# Changing a minibinder against a Bacillus DUF3846 domain-containing protein

The target is a DUF3846 domain-containing protein from Bacillus.

Target sequence: MKIKKINWISQEASEAEVIVTDGELEIMCFAQPLNYLKENELLEPIYCLDVSDLVKAELSEYRIEKLDDNFSYSFLGQLIDKRDEKVKVGGLLLELGYNIPGDINEGDFISFNCQRLDIY

Starting binder sequence: GVEELEEDIEATKEALEEAPSNYRLIRVHLVSGTLEFPTVKAALRFLKALRKRLKEVRRREEEAAQ

Predicted starting complex, target first:
């Protein structure tokens, strides 16, 4: 997954909104500082800030829904690493920072919300 | 302990949610005192470390309870 577009909020603070893509799906992320240029590959998962409403999903598909005009998102994705709390949404790799319930296992699809997506 | 770590994690999340605003330091009011971070990235790294610490403490408590 790579940087598609950079929108500077404050160049003094190296603060930016960035669009990250896997070639098909896109998400708007936040970075401060932004240490990537356009077309650079991300080296780490994108962090999901303040995850909520995490449940096991019935559907085995990827979904992305941007909520209103803020940074919030709703996702449907596959848990690929329970220990490190990693979820795959297409070619996008997310880190939840949220304890995975005991009845959810690697390979399961989950639905969840987060308030913002942050780049390391 | 667990309760202090949980409180510190929540405080760090709240500070991150309000960041960024005009390249100001990110101030987090922990149980033990206040920390300031120069960037969102630094505060995210700190949050990750707190969560790792909490998981370790909980694991030790589970092993002790047998």

All structures and binding outcomes here are computed predictions, not laboratory measurements.

## Trial 1: I26V

Q: Binder I26, in the first strand, makes no lasting target contact. Is I26V tolerated without loss of affinity?

A: Yes, predicted affinity is about unchanged. Valine makes no lasting contact either, so the missing methyl group probably matters little. The starting sequence remains the working design.

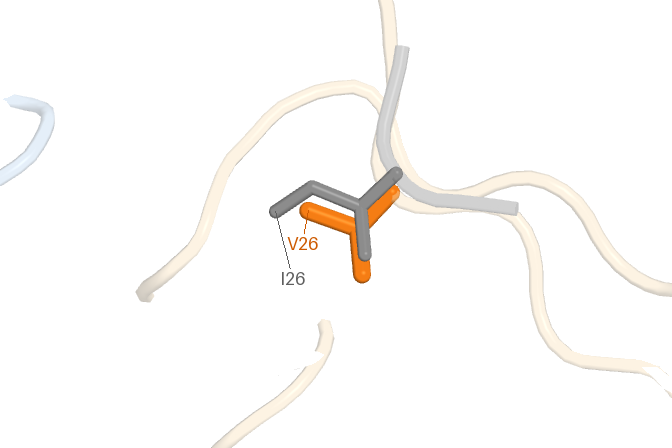
I26V, with the old side chain gray and the new one orange; target residues, blue in close-ups, are too distant to appear here. In every panel, a dashed line is a polar contact in that particular model; some don't hold up in repeat predictions, and the text doesn't count them.

## Trial 2: R45D+K48F

Q: In helix 2, binder R45 forms a salt bridge with target E44 and rests on Y120, while binder K48 pairs with target E95. Is R45D+K48F worth pursuing?

A: No, it is predicted to bind worse and is dropped. D45 hydrogen-bonds to target Y120, and F48 lies against target Y47 and Y120. These contacts apparently cannot replace the salt bridges, though neither change is tested alone.

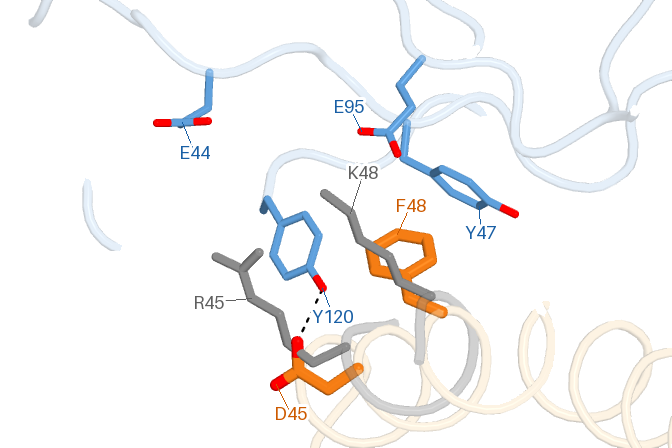
R45D+K48F with target E44, Y47, E95 and Y120.

## Trial 3: L44F+R51V

Q: In helix 2, binder L44 nestles against target Y47, D118 and Y120. Binder R51 pairs with target E85 and contacts G97, Y98 and N99. Does L44F+R51V reduce affinity?

A: Yes, predicted affinity falls sharply, and the working design stays. The variant cannot be placed reliably on the target. Phenylalanine may crowd the leucine's site, and valine may be too short to replace arginine.

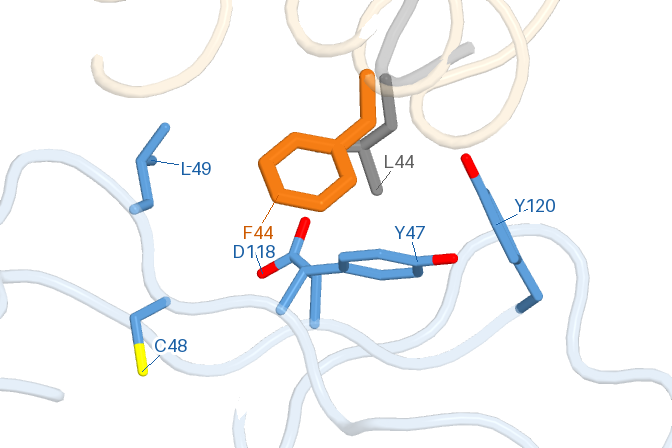
L44F with target Y47, C48, L49, D118 and Y120.

## Trial 4: R58F

Q: Binder R58, late in helix 2, only grazes target N99. Is R58F better, worse or the same as the working design?

A: Far worse in the prediction, so R58 stays. No dependable bound arrangement emerges, and the arginine's faint contact does not explain so large a loss.

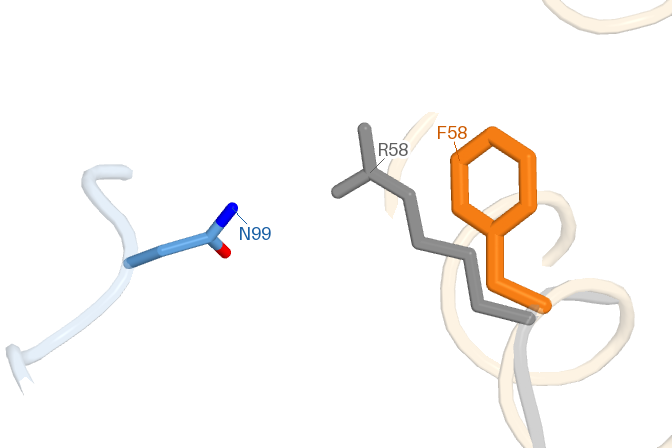
R58F laid onto the earlier design's pose, with target N99.

## Trial 5: E17Q+P20Y

Q: Binder E17, in helix 1, touches target L49, Q115 and the similarly charged D50. Binder loop residue P20 rests on target E15 and F30. Is E17Q+P20Y tolerated without loss of affinity?

A: Yes, and predicted affinity even improves, making this the working design. Q17 keeps target L49 and Q115. Y20 lies against target I9, F30 and F71 and hydrogen-bonds to target E17, while binder S21 gains a backbone hydrogen bond to target E15. Reduced repulsion and broader hydrophobic contact may both contribute.

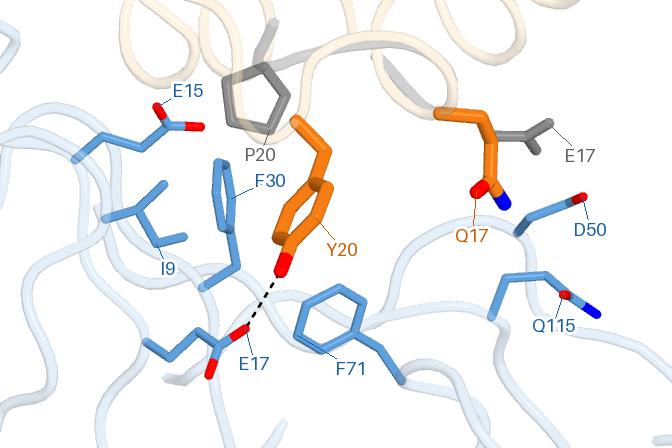
E17Q+P20Y with target I9, E15, E17, F30, D50, F71 and Q115.

## Trial 6: Q17Y

Q: Binder Q17 sits against target L49 and Q115. Is Q17Y worth pursuing?

A: Not for binding, which is predicted to be about unchanged, so Q17 stays. Tyrosine keeps those partners and adds a backbone hydrogen bond to target R116. Binder K13 reaches target L49 and D50, but binder E10 also nears that aspartate, and repulsion may offset the gains.

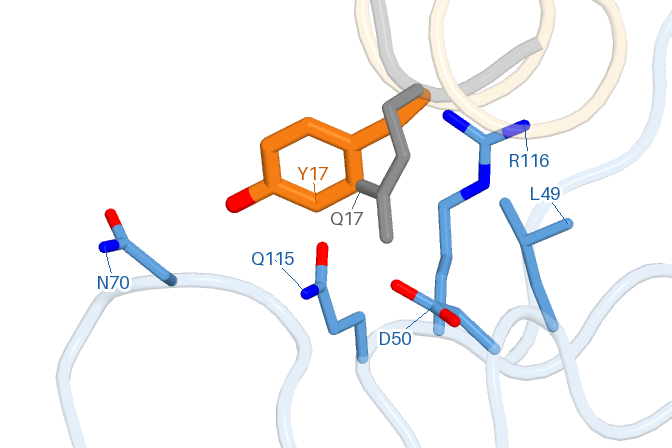
Q17Y with target L49, D50, N70, Q115 and R116.

## Trial 7: Y23M+R45E

Q: Binder loop residue Y23 has no persistent contact in the working design, while R45 engages target E44 and Y120. Does Y23M+R45E reduce affinity?

A: Yes, modelled affinity decreases, and neither change is kept. M23 merely brushes target A13, and E45 hardly reaches target Y120. Reversing the charge that paired with target E44 is a plausible cause, although Y23M may contribute.

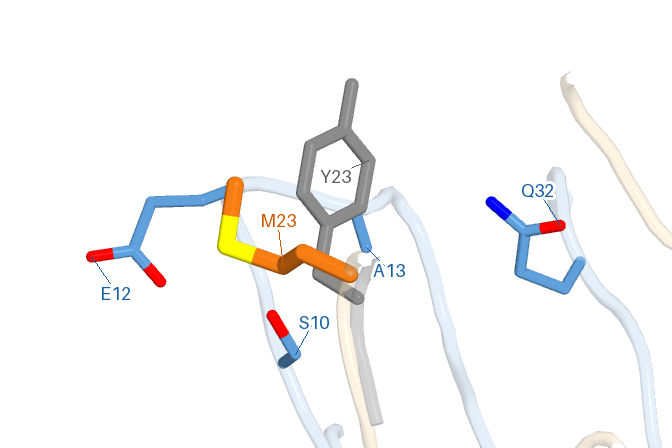
Y23M with target S10, E12, A13 and Q32.

## Trial 8: L44E

Q: Binder L44 fits against target Y47, D118 and Y120. Does L44E bind better, worse or the same?

A: Far worse, by prediction, so leucine stays. The binder has no reliable placement. A carboxylate would probably be costly to bury between aromatic rings and would be repelled by target D118.

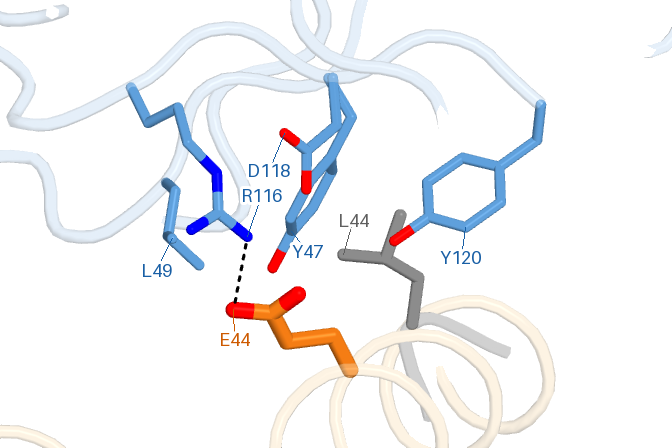
L44E with target Y47, L49, R116, D118 and Y120.

## Trial 9: Q17R

Q: Binder Q17 contacts target L49 and Q115 from helix 1. Is Q17R tolerated without loss of affinity?

A: Yes, and computed affinity even rises, so R17 joins the working design. Arginine trades those contacts for packing and a salt bridge with target D50. A positive charge appears to suit this spot better than neutral glutamine or tyrosine.

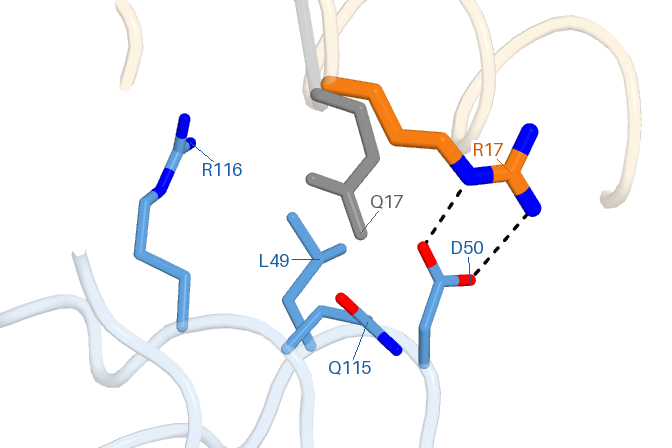
Q17R with target L49, D50, Q115 and R116.

## Trial 10: Y20R+R45K

Q: Binder Y20 contacts target I9, E17, F30 and F71, and binder R45 engages target E44 and Y120. Is Y20R+R45K worth pursuing?

A: No, it is predicted to bind far worse and is discarded. R20 finds no stable partner, and K45 loses the salt bridge, only skimming target N35 and Y120. Binder A19, S21 and N22 lose backbone hydrogen bonds to the target. The loop probably loses its anchor, and lysine's shorter reach may add to the cost.

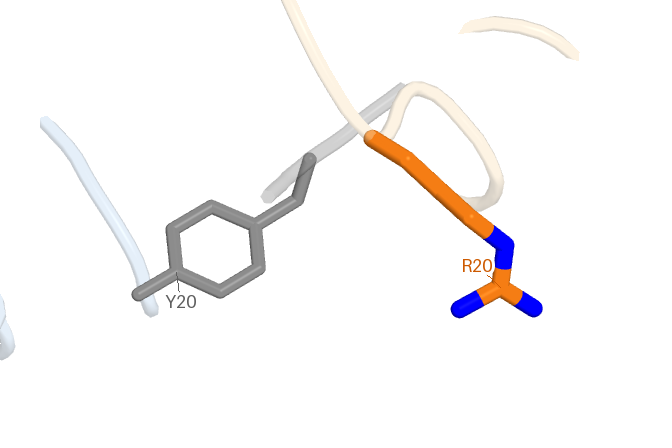
Y20R, with the old binder laid onto the new pose and no target residue near enough to draw.

## Trial 11: V40S

Q: Binder V40, early in helix 2, touches target F30 and Q32 and hydrogen-bonds to Q32 through its backbone. Does V40S reduce affinity?

A: Yes, predicted affinity decreases, so valine stays. Serine retains the interactions with target Q32 but loses F30, and binder A19 loses its hydrogen bond to target R116. A small polar side chain probably covers the phenylalanine poorly.

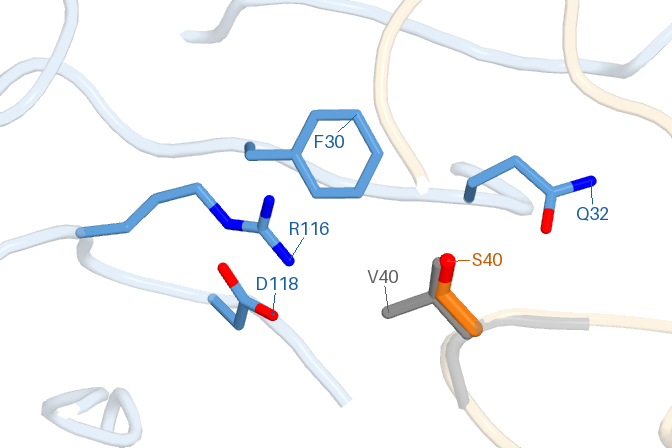
V40S with target F30, Q32, R116 and D118.

## Trial 12: Y20M

Q: Binder Y20 covers target I9, F30 and F71 and hydrogen-bonds to target E17. Is Y20M better, worse or the same for binding?

A: Worse, as modelled, and it is set aside. Methionine reaches target F30 and F71 but misses I9 and E17, and binder A19 loses its bond to target R116. Hydrophobicity alone seems insufficient here.

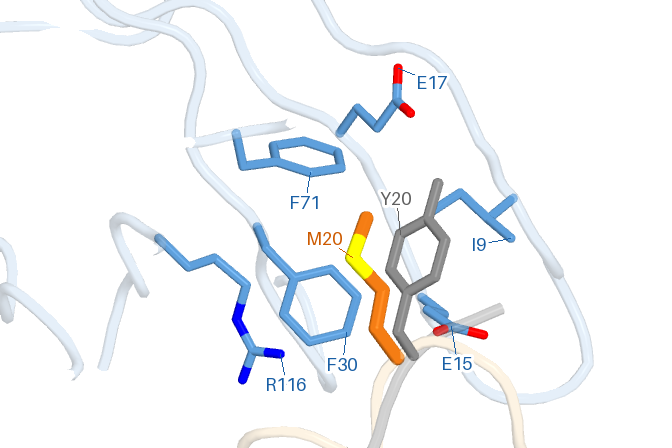
Y20M with target I9, E15, E17, F30, F71 and R116.

## Trial 13: Y20L

Q: Binder Y20 still meets target I9, E17, F30 and F71. Is Y20L tolerated without loss of affinity?

A: No, predicted affinity drops, and tyrosine stays. Leucine keeps only target F30 and F71, while binder A19 and N22 lose backbone hydrogen bonds to the target. Tyrosine's long ring and hydroxyl probably help seat the whole loop.

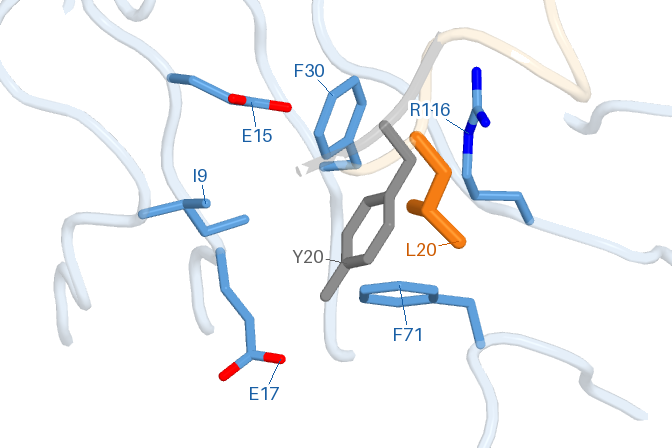
Y20L with target I9, E15, E17, F30, F71 and R116.

## Trial 14: R51W

Q: Binder R51 forms a salt bridge with target E85, lies along G97 and Y98, and hydrogen-bonds to N99 and the G97 backbone. Is R51W worth pursuing?

A: Yes, it is predicted to bind better and becomes the working design. Tryptophan spreads over target E85, G97, Y98 and N99 and hydrogen-bonds to E85. Binder K13, Y23 and K48 gain packing against target L49, Q32 and E95, respectively. The broad indole, with its hydrogen-bond donor, apparently outweighs the lost salt bridge.

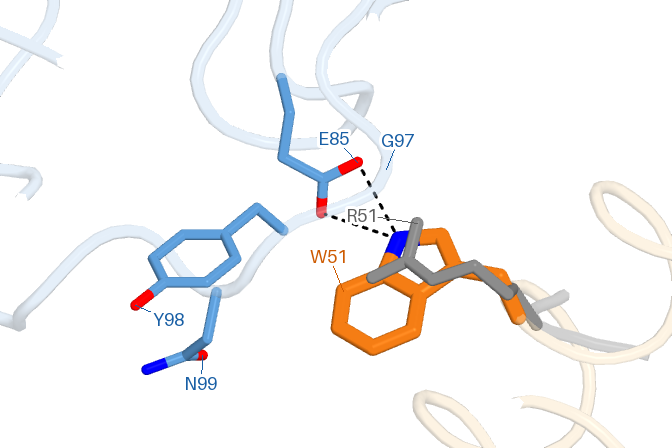
R51W with target E85, G97, Y98 and N99.

## Trial 15: K48N

Q: Binder K48, in helix 2, lies against target E95 in a salt bridge. Does K48N reduce affinity?

A: No, predicted affinity holds about steady, and the working design keeps K48. Asparagine only grazes target E95 and Y120, suggesting that this salt bridge adds little overall.

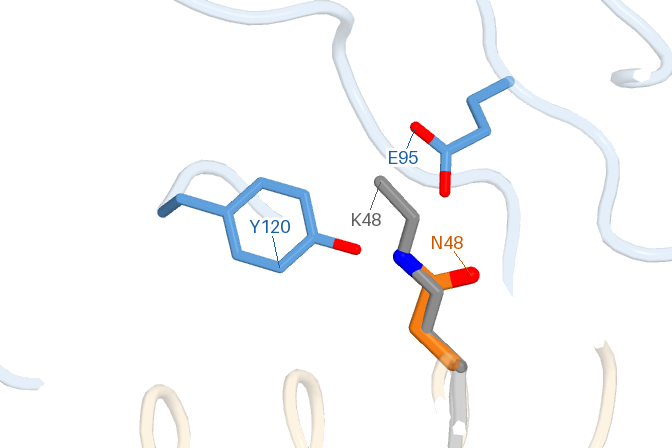
K48N with target E95 and Y120.

## Trial 16: V40A+W51R

Q: Binder V40 touches target F30 and Q32, and binder W51 covers target E85, G97, Y98 and N99. Is V40A+W51R better, worse or the same as the working design?

A: Far worse in the prediction, so neither change is kept. Alanine holds target Q32 but loses F30. Arginine restores its polar bonds but packs only against target G97. Binder L44 loses target D118, and binder K55 loses its bond to target R83 and packing against E85. Undoing the earlier tryptophan gain probably compounds the cost of shrinking valine.

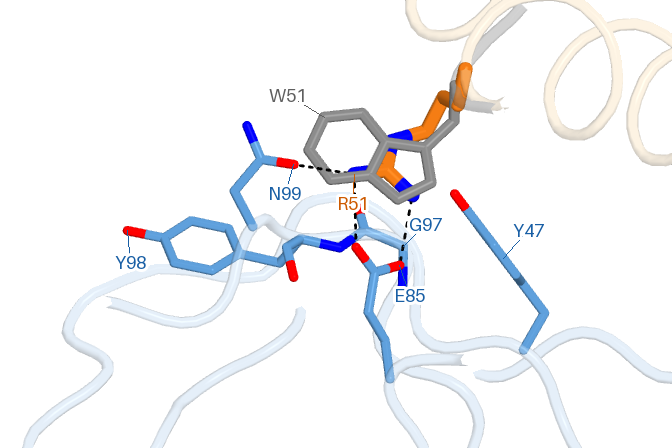
W51R with target Y47, E85, G97, Y98 and N99.

## Trial 17: P38E

Q: Binder P38, in the loop before helix 2, lightly brushes target Q32. Is P38E tolerated without loss of affinity?

A: Yes, with computed affinity about the same, and P38 stays. Glutamate's contact with target Q32 is equally faint, so this position is probably peripheral.

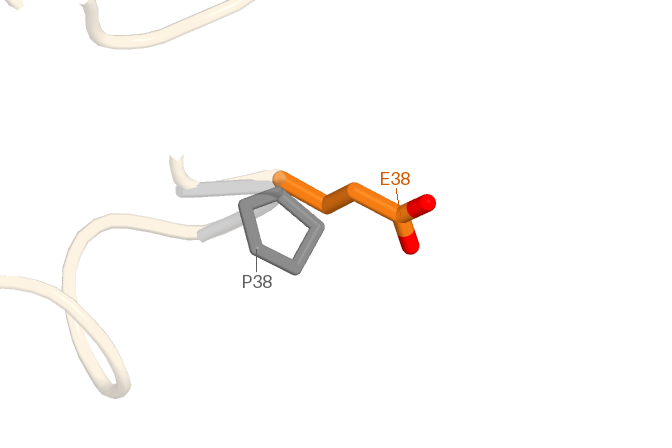
P38E, with no target residue near enough to draw.

## Trial 18: E61L

Q: Binder E61, near the end of helix 2, has no persistent target contact. Is E61L worth pursuing?

A: No, it is predicted to bind far worse and is dropped. Leucine has no persistent contact either, yet the binder sits differently on the target. Local contacts do not explain this result.

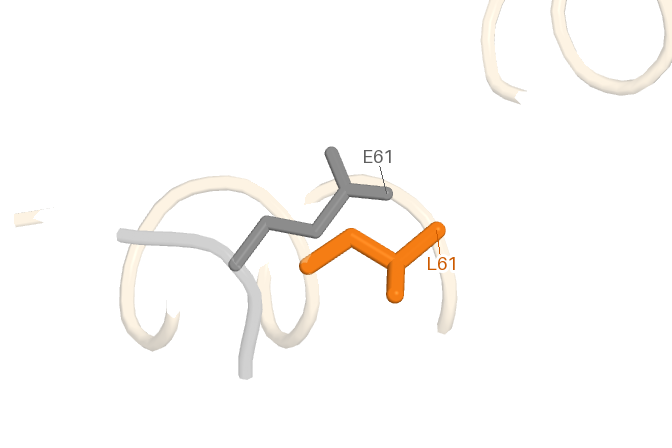
E61L, with the old binder laid onto the new pose and no target residue near enough to draw.

## The resulting design

The best design carries E17R+P20Y+R51W and is predicted to bind far better than the start, with a confidently modelled interface.

Final binder sequence: GVEELEEDIEATKEALREAYSNYRLIRVHLVSGTLEFPTVKAALRFLKALWKRLKEVRRREEEAAQ

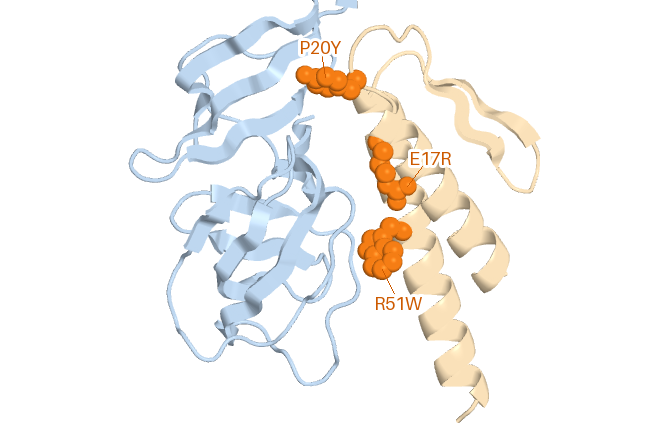
The final complex, with the target pale blue, the binder pale orange and side chains that differ from the start as orange spheres.

## What this target wants from a binder

The predictions favor tyrosine at binder position 20, against target I9, F30 and F71, and tryptophan at 51, across target E85 and G97 to N99. Each combines broad packing with a hydrogen bond. They also favor aliphatic side chains on helix 2: valine at 40 against target F30, with its backbone bonded to Q32, and leucine at 44 against target Y47 and Y120. Arginine is preferred at 17, facing target D50, and probably at 45, facing target E44, although 45 is never changed alone.

The predictions disfavor replacing the ring at 20, shrinking 40, or putting acids at 44 and probably 17 and 45. Binder positions 26, 38 and 48 tolerate the single changes tried. R58F and E61L are best avoided: both bring large predicted losses from positions with little or no target contact.